A nanobody against a bacterial sensory transduction regulator

Target sequence: MDKNEVLEKLEVLGFDIEEVPDFGYIFKFEGLTLLYMPDDDEDFLRFAAPNVFDVTDENRAFVLEVVNETNLTIKYSKVCAYGEQVWVFYEYRMFGGELEDIIEHSLYLLRATVALFHRKVEGSDIEVNENYDEKGEES

Starting nanobody: EVQLVESGGGLVQTGGSLRLSCTASGSIDDFYVIGWYRQVPGTQYELVAGILFRVTIKYEDSVKGRFTISRDNAKNTLYLQMNSLKPEDTGMYYCAGKSLDEKDYSWGQGTQVTVSS

Predicted structure:
């Protein structure tokens, strides 16, 4: 699809779009800053929620466990440790269908995935050591 | 409100190197996007190299493999290492960035790079 089509639909949905030259477009959705990244492959729609959590040397192992657990639970979106940050990506290959519906789906899933990741980070009582007992016998 | 000050420009022969520096008066981490732009006489500004959200780096095609953008957070400084310089790299180089709580980009005053044949 053409990036101008995506931008037009985002504007119809009521978003204030800001261009970040050469990178993409940012907008606010329900407390998140989201990034629209036009793909060279016009068949793909790409959105991200950048920097939803900080990764440090102290928390890296824990964060990677939560990233993995979140990805095992969700569909369509993916959570990544990316540099010193956690990002959530939504990538969708267009084979037809209504662009506006797919955009709304992507925004909902990004918000839901960020919320799920945050709940797992904040509400996790599971110690990393408990998970390592089963893995660490041979390592 | 945050000021950006460039340095390191100059006259250099084709094939030479320069390192540009950009020092911020506030925290460089406040910019969700920051990069180097250039204006060749008679043209518009173009992105040379930029960093988005501190992790995503992009280069203009003509400088890939020759230029390297980097940050030193302890010194509050953004760098551009320019190697294998060509006459077409001649221009005024600006450091510019934007924070989420500002409406406009913050721009430095620029540093001249001149590459002689």
């Amino acid at each position: 699809m053409d990036k101008n089509e995506v931008l037009e639909k985002l504007e119809v949905l009521g978003f204030d779009i800001e261009e970040v030259p050469d990178f993409g477009y940012i907008f606010k959705f329900e407390g998140l800053t989201l990034l629209y990244m036009p793909d060279d492959d016009e068949d793909f729609l790409r959105f991200a929620a950048p920097n939803v959590f900080d990764v440090t040397d102290e928390n890296r192992a824990f964060v990677l466990e939560v990233v993995n657990e979140t990805n095992l639970t969700i569909k369509y979106s993916k959570v990544c440790a990316y540099g010193e940050q956690v990002w959530v990506f939504y990538e969708y290959r267009m084979f037809g269908g209504e662009l506006e519906d797919i955009i709304e789906h992507s925004l909902y899933l990004l918000r839901a995935t960020v919320a799920l990741f945050h709940r797992k980070v904040e509400g996790s009582d599971i110690e990393v050591n408990e998970n390592y007992d089963e893995k660490g016998e041979e390592s | 409100e945050v000021q950006l000050v460039e340095s390191g420009g100059g006259l250099v022969q084709t094939g030479g190197s320069l390192r540009l520096s950009c020092t911020a008066s506030g925290s460089i981490d406040d910019f969700y996007v920051i990069g180097w732009y250039r204006q060749v006489p008679g043209t518009q500004y173009e992105l040379v190299a930029g960093i988005l959200f501190r992790v995503t780096i992009k280069y203009e095609d003509s400088v890939k493999g020759r230029f390297t953008i980097s940050r030193d957070n302890a010194k509050n400084t953004l760098y551009l290492q320019m190697n294998s310089l060509k006459p077409e790299d001649t221009g005024m180089y600006y450091c510019a960035g934007k924070s989420l709580d500002e409406k406009d980009y913050s721009w430095g005053q620029g540093t001249q790079v001149t590459v002689s044949s």

The site comprised target strand residues E18, V20, F23, I26, T33, L35, M37, Y82, Q85 and W87, and loop residues P21, D22, P50 and G83. Numbering is sequential along each chain, not by an antibody scheme. All structures and binding outcomes were computed, and none was tested experimentally. Each round mutated the best design so far, called the reference.

Round 1. The variant with V to N at position 33 (CDR1) and F to A at position 53 (CDR2) was predicted to bind less tightly than the starting design. Binder V33 had rested on target V20 and F23, and binder F53 on target P50 and W87. The variant could not be placed reliably, plausibly because it gave up hydrophobic surface at both spots.

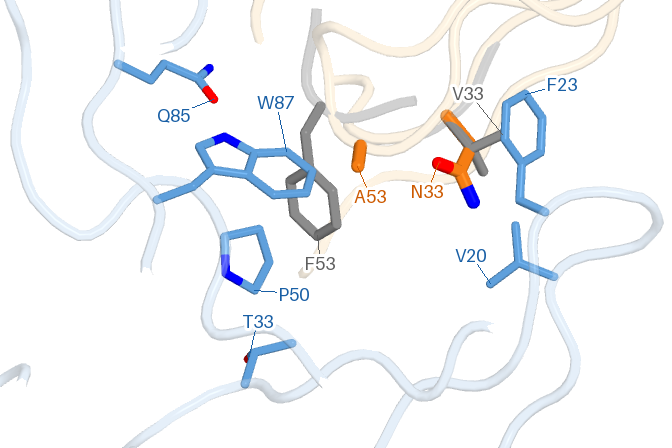
V to N at 33 and F to A at 53, laid onto the earlier pose near target V20, F23, P50 and W87, with old side chains gray, new ones orange and target residues blue. The close-ups each come from a single predicted structure, whose polar contacts are dashed; only those that persist from model to model count as bonds in the text.

Round 2. R to V at position 54 (CDR2) and Y to G at position 105 (CDR3) shifted predicted binding unfavorably. Binder R54 had formed a salt bridge with target D54, while binder Y105 grazed target V20 and P21. No dependable pose emerged, and either mutation could have been responsible.

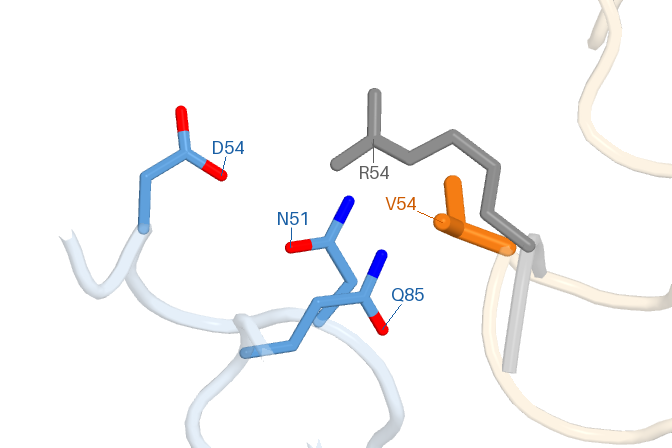
R to V at 54, with target N51, D54 and Q85.

Round 3. According to the model, L to V at position 52 and F to M at position 53, both in CDR2, likely diminished binding. Binder L52 had lain against target F23 and L35. The new pose was uncertain, but valine has less reach, and methionine lacks the flat ring that had met target W87.

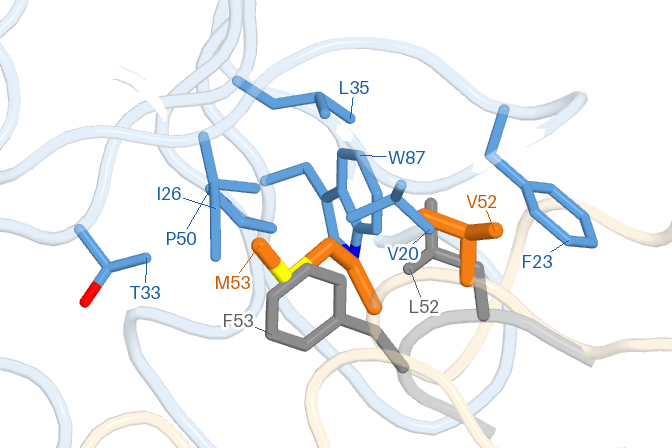
L to V at 52 and F to M at 53, with target F23, L35, P50 and W87.

Round 4. The variant with V to I at position 33 and G to N at position 50 (CDR2) was expected to bind less tightly than the reference. Both binder positions lay by target F23, which the glycine only brushed. The added bulk may have crowded that ring, though no reliable pose was available to show it.

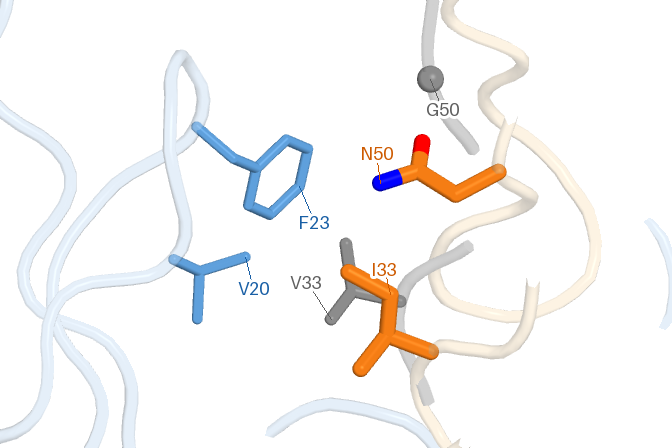
V to I at 33 and G to N at 50, with target V20 and F23.

Round 5. Y to F at position 32 (CDR1) and R to G at position 54 shifted predicted binding favorably, giving a new reference. Binder F32 stayed against target V20 and I26 but lost the tyrosine's hydrogen bond to target E18. Binder G54 gave up the salt bridge and just touched target Q85, while framework L47 gained contact with target F23. Neither polar link appeared essential, perhaps because such bonds must repay the cost of shedding water.

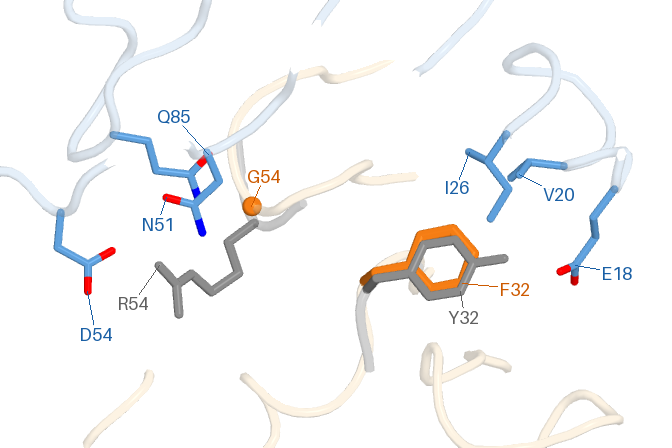
Y to F at 32 and R to G at 54, with target E18, V20, I26, D54 and Q85.

Round 6. In the model, L to V at position 52 and L to S at position 100 (CDR3) likely diminished binding greatly, and left the pose unresolved. Binder L100 had only skimmed target I26 and T33, so suspicion fell on shortening L52 over target F23 and L35, though neither mutation was tested alone.

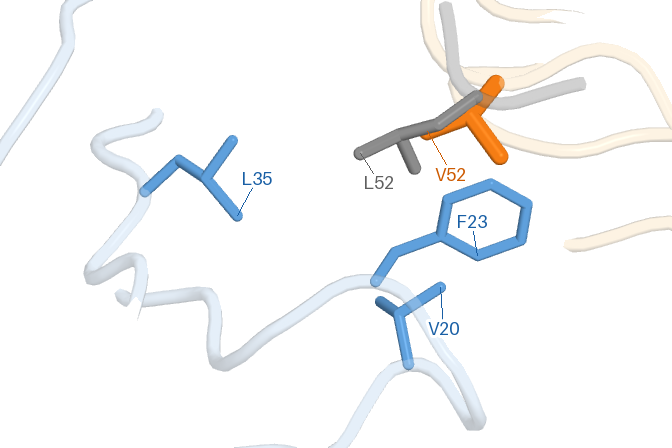
L to V at 52, with target V20, F23 and L35.

Round 7. The variant with T to I at position 56 (CDR2) and Y to F at position 105 was predicted to bind more tightly, and became the reference. Binder T56 had hydrogen-bonded to target Y82, whereas isoleucine nestled among target F23, M37, Y82 and W87, greasy neighbors well suited to it. Binder F105 merely grazed target P21, making position 56 the likelier source of the gain.

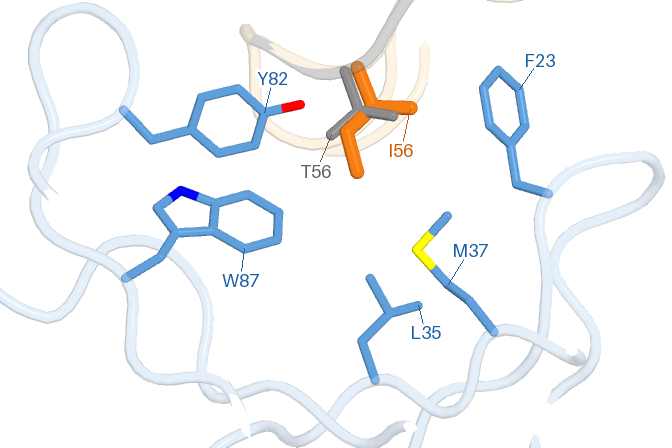
T to I at 56, with target F23, M37, Y82 and W87.

Round 8. I to L at position 51 and V to S at position 55, both in CDR2, shifted predicted binding very unfavorably. Binder residue 51 touched target F23 lightly either way. Like the valine, binder S55 contacted target Y82 and W87, and it added hydrogen bonds to the Y82 backbone and target Q85. These may have been poor payment for lost hydrophobic surface, or L51 may have disturbed the loop.

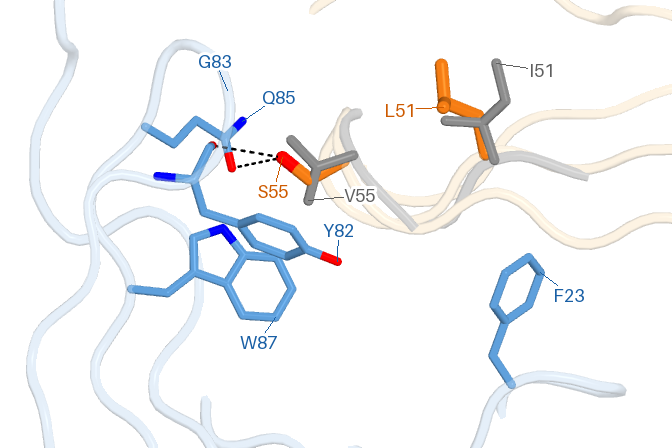
I to L at 51 and V to S at 55, with target F23, Y82, Q85 and W87.

Round 9. By the model's account, F to N at position 53 and G to Q at position 54 likely weakened binding sharply. Binder F53 had spanned target I26, L35, P50 and W87. Asparagine kept the backbone hydrogen bond to target Q85 and added another to that residue, but reached only W87 of the hydrophobic patch. Binder Q54, like glycine, hardly met the target. Binder F32 picked up target P50, while I56 lost target F23. Again, polar bonding seemed no substitute for nonpolar cover.

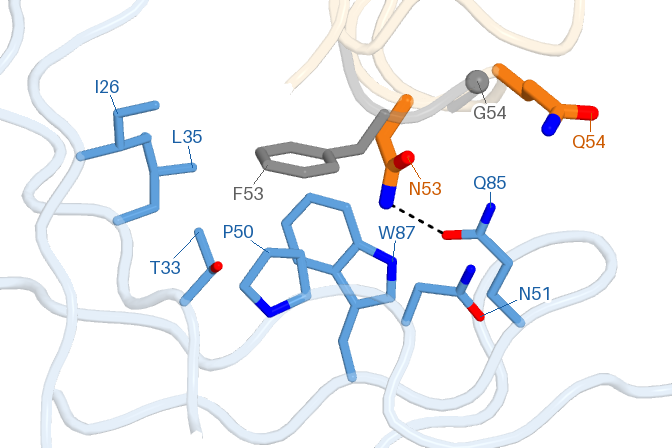
F to N at 53 and G to Q at 54, with target I26, L35, P50, Q85 and W87.

Round 10. The variant with V to T at position 33 and F to W at position 53 was expected to bind less tightly. The more polar threonine kept target V20 but lost target F23. Tryptophan retained most of the phenylalanine's contacts but traded target L35 for target T33, suggesting that the larger ring sat differently.

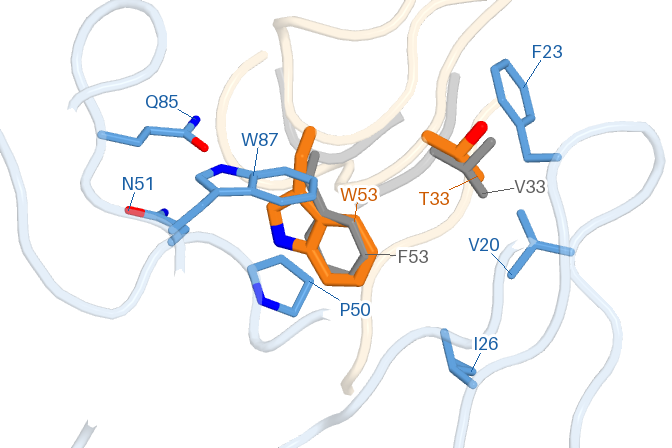
V to T at 33 and F to W at 53, with target V20, F23, I26, P50 and W87.

Round 11. F to Y at position 32 and L to V at position 100 moved predicted binding unfavorably. Binder Y32 regained the hydrogen bond to target E18 and kept target I26, but left target V20, while binder V100 made no lasting contact. As in round 5, the design without the hydroxyl fared better, though a second mutation again clouded the comparison.

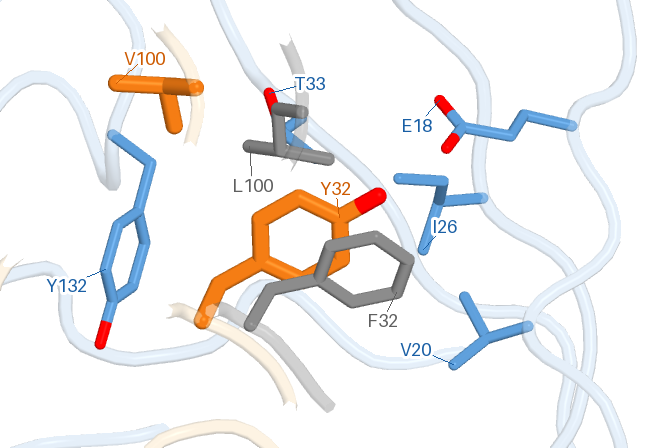
F to Y at 32 and L to V at 100, with target E18, V20, I26 and T33.

Round 12. The model indicated that F to Y at position 32 and F to G at position 53 likely reduced binding severely. No trustworthy pose was found. Glycine removed the ring covering target I26, L35, P50 and W87 and probably loosened CDR2, presumably a greater cost than the hydroxyl at 32.

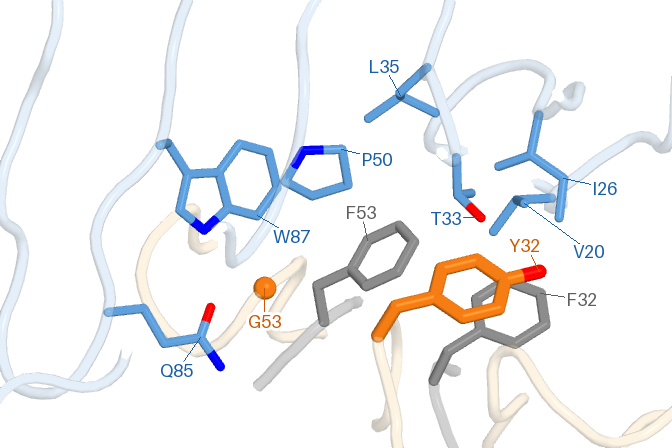
F to Y at 32 and F to G at 53, with target V20, I26, L35, P50 and W87.

Round 13. The variant with D to S at position 29 (CDR1) and F to Y at position 105 was predicted to bind more tightly, and was carried forward. The restored binder Y105 settled against target P21, which phenylalanine had only grazed, and aromatic rings commonly pair well with proline. Binder residue 29 had no stable contact in either form, although dropping a negative charge might have helped against this acidic target.

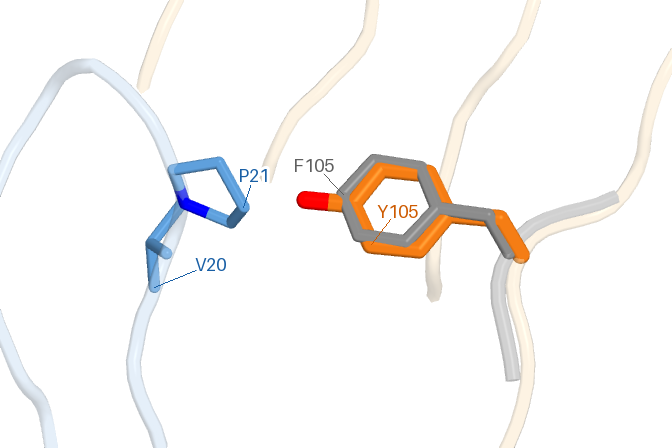
F to Y at 105, with target V20 and P21.

Round 14. I to T at position 56 and K to Y at position 98 (CDR3) shifted predicted binding very unfavorably, leaving no credible pose. The pair removed both the isoleucine lodged among target F23, M37, Y82 and W87 and the lysine's salt bridge to target E18. Earlier designs had docked with threonine at 56, hinting that the change at 98 contributed.

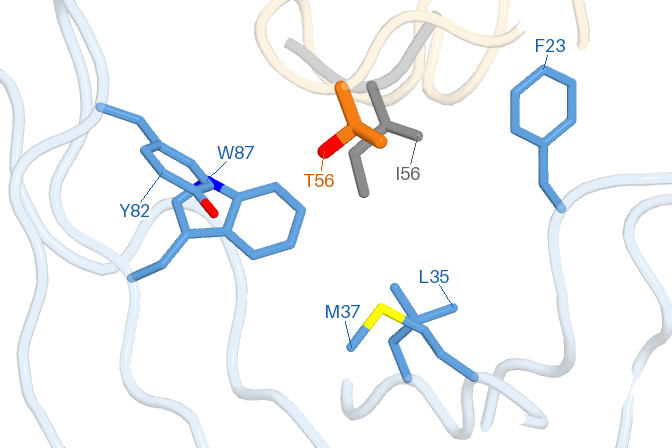
I to T at 56, with target F23, M37, Y82 and W87.

Round 15. According to the model, F to G at position 32 and F to A at position 53 likely diminished binding greatly. Binder G32 lost target V20 and I26. Binder A53 kept only target W87 and the backbone bond to target Q85, and binder I56 lost target Y82. Removing both rings probably left much of the hydrophobic face uncovered.

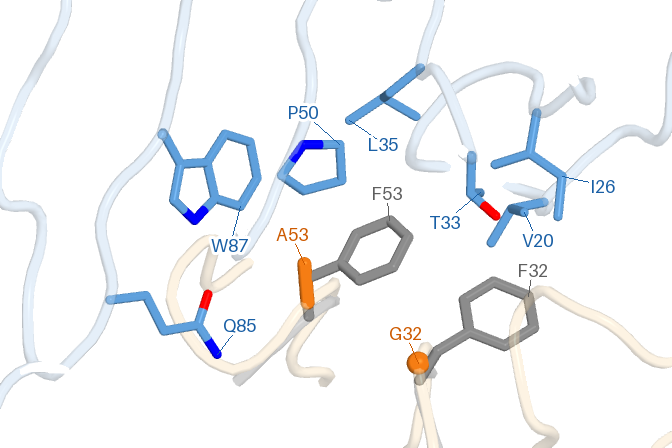
F to G at 32 and F to A at 53, with target V20, I26, L35, P50 and W87.

Round 16. The variant with L to M at position 52 and F to Y at position 53 was expected to bind less tightly. Binder M52 preserved the contacts with target F23 and L35, but Y53 lost target I26 and L35, perhaps because its hydroxyl suited them poorly. Binder I56 also lost target M37, and binder K58 its hydrogen bond to the target D22 backbone, suggesting that CDR2 had shifted.

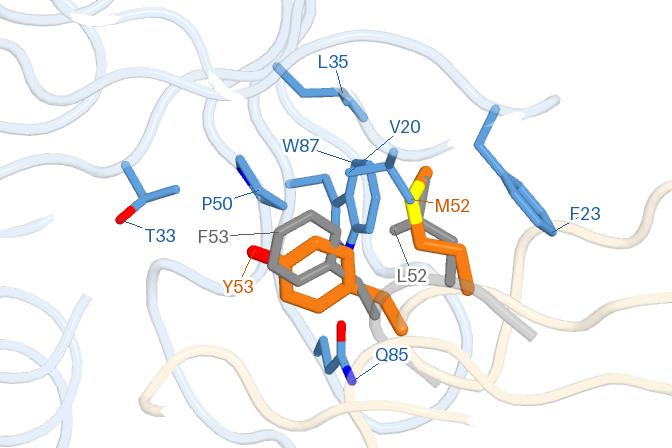
L to M at 52 and F to Y at 53, with target F23, L35, P50 and W87.

Round 17. L to R at position 52 and V to S at position 55 shifted predicted binding very unfavorably, and the complex could not be modelled with confidence. Arginine brought a charge to where leucine had met target F23 and L35, and serine reduced the nonpolar surface facing target Y82 and W87. Either could have been costly.

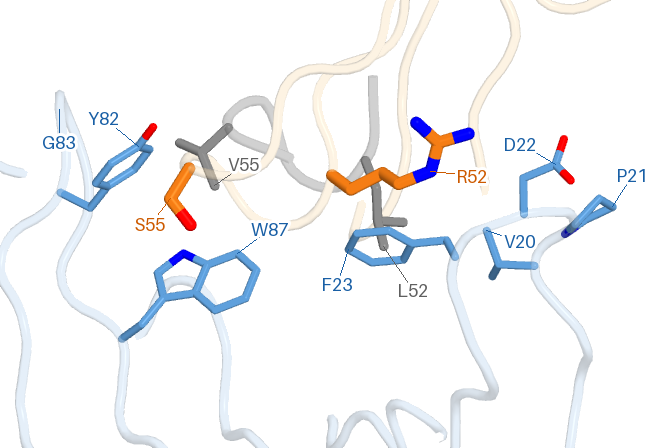
L to R at 52 and V to S at 55, with target F23, Y82 and W87.

Round 18. In the model, G to R at position 50 and L to R at position 100 likely weakened binding drastically, with no reliable pose. Binder G50 had lightly touched target F23, and L100 target I26 and T33. Long, charged side chains may not have fitted there, despite the target's overall acidity.

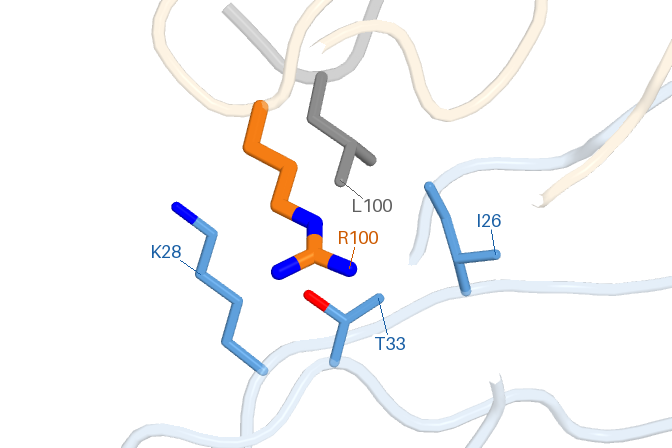
L to R at 100, with target I26, K28 and T33.

The best design came from round 13, with a confidently modelled interface and far better predicted binding than the start. It carried D to S at position 29, Y to F at position 32, R to G at position 54 and T to I at position 56.

Final nanobody: EVQLVESGGGLVQTGGSLRLSCTASGSISDFFVIGWYRQVPGTQYELVAGILFGVIIKYEDSVKGRFTISRDNAKNTLYLQMNSLKPEDTGMYYCAGKSLDEKDYSWGQGTQVTVSS

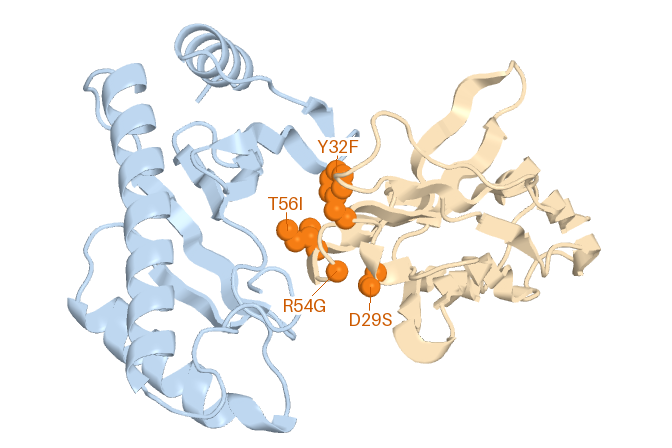
The final complex, with the target pale blue, the binder pale orange and side chains that differ from the start as orange spheres.

Because mutations came in pairs, individual preferences remain inferences, but the predictions favored close hydrophobic cover, mostly from CDR2. On the binder, that meant phenylalanine at 53 over target I26, L35, P50 and W87, leucine at 52 against F23 and L35, valine at 55 beside Y82 and W87, and isoleucine at 56 among F23, M37, Y82 and W87. In CDR1, they favored phenylalanine at 32 and valine at 33 around target V20. Binder L47 and Y105 met target F23 and P21, respectively. The polar links retained were binder K98 to target E18, binder K58 to the target D22 backbone, and the binder F53 backbone to target Q85.

The predictions argued against enlarging binder G50, shortening L52, or replacing F53, even with another aromatic. They also disfavored polar or charged side chains at the hydrophobic positions, where extra hydrogen bonds did not make up for lost packing.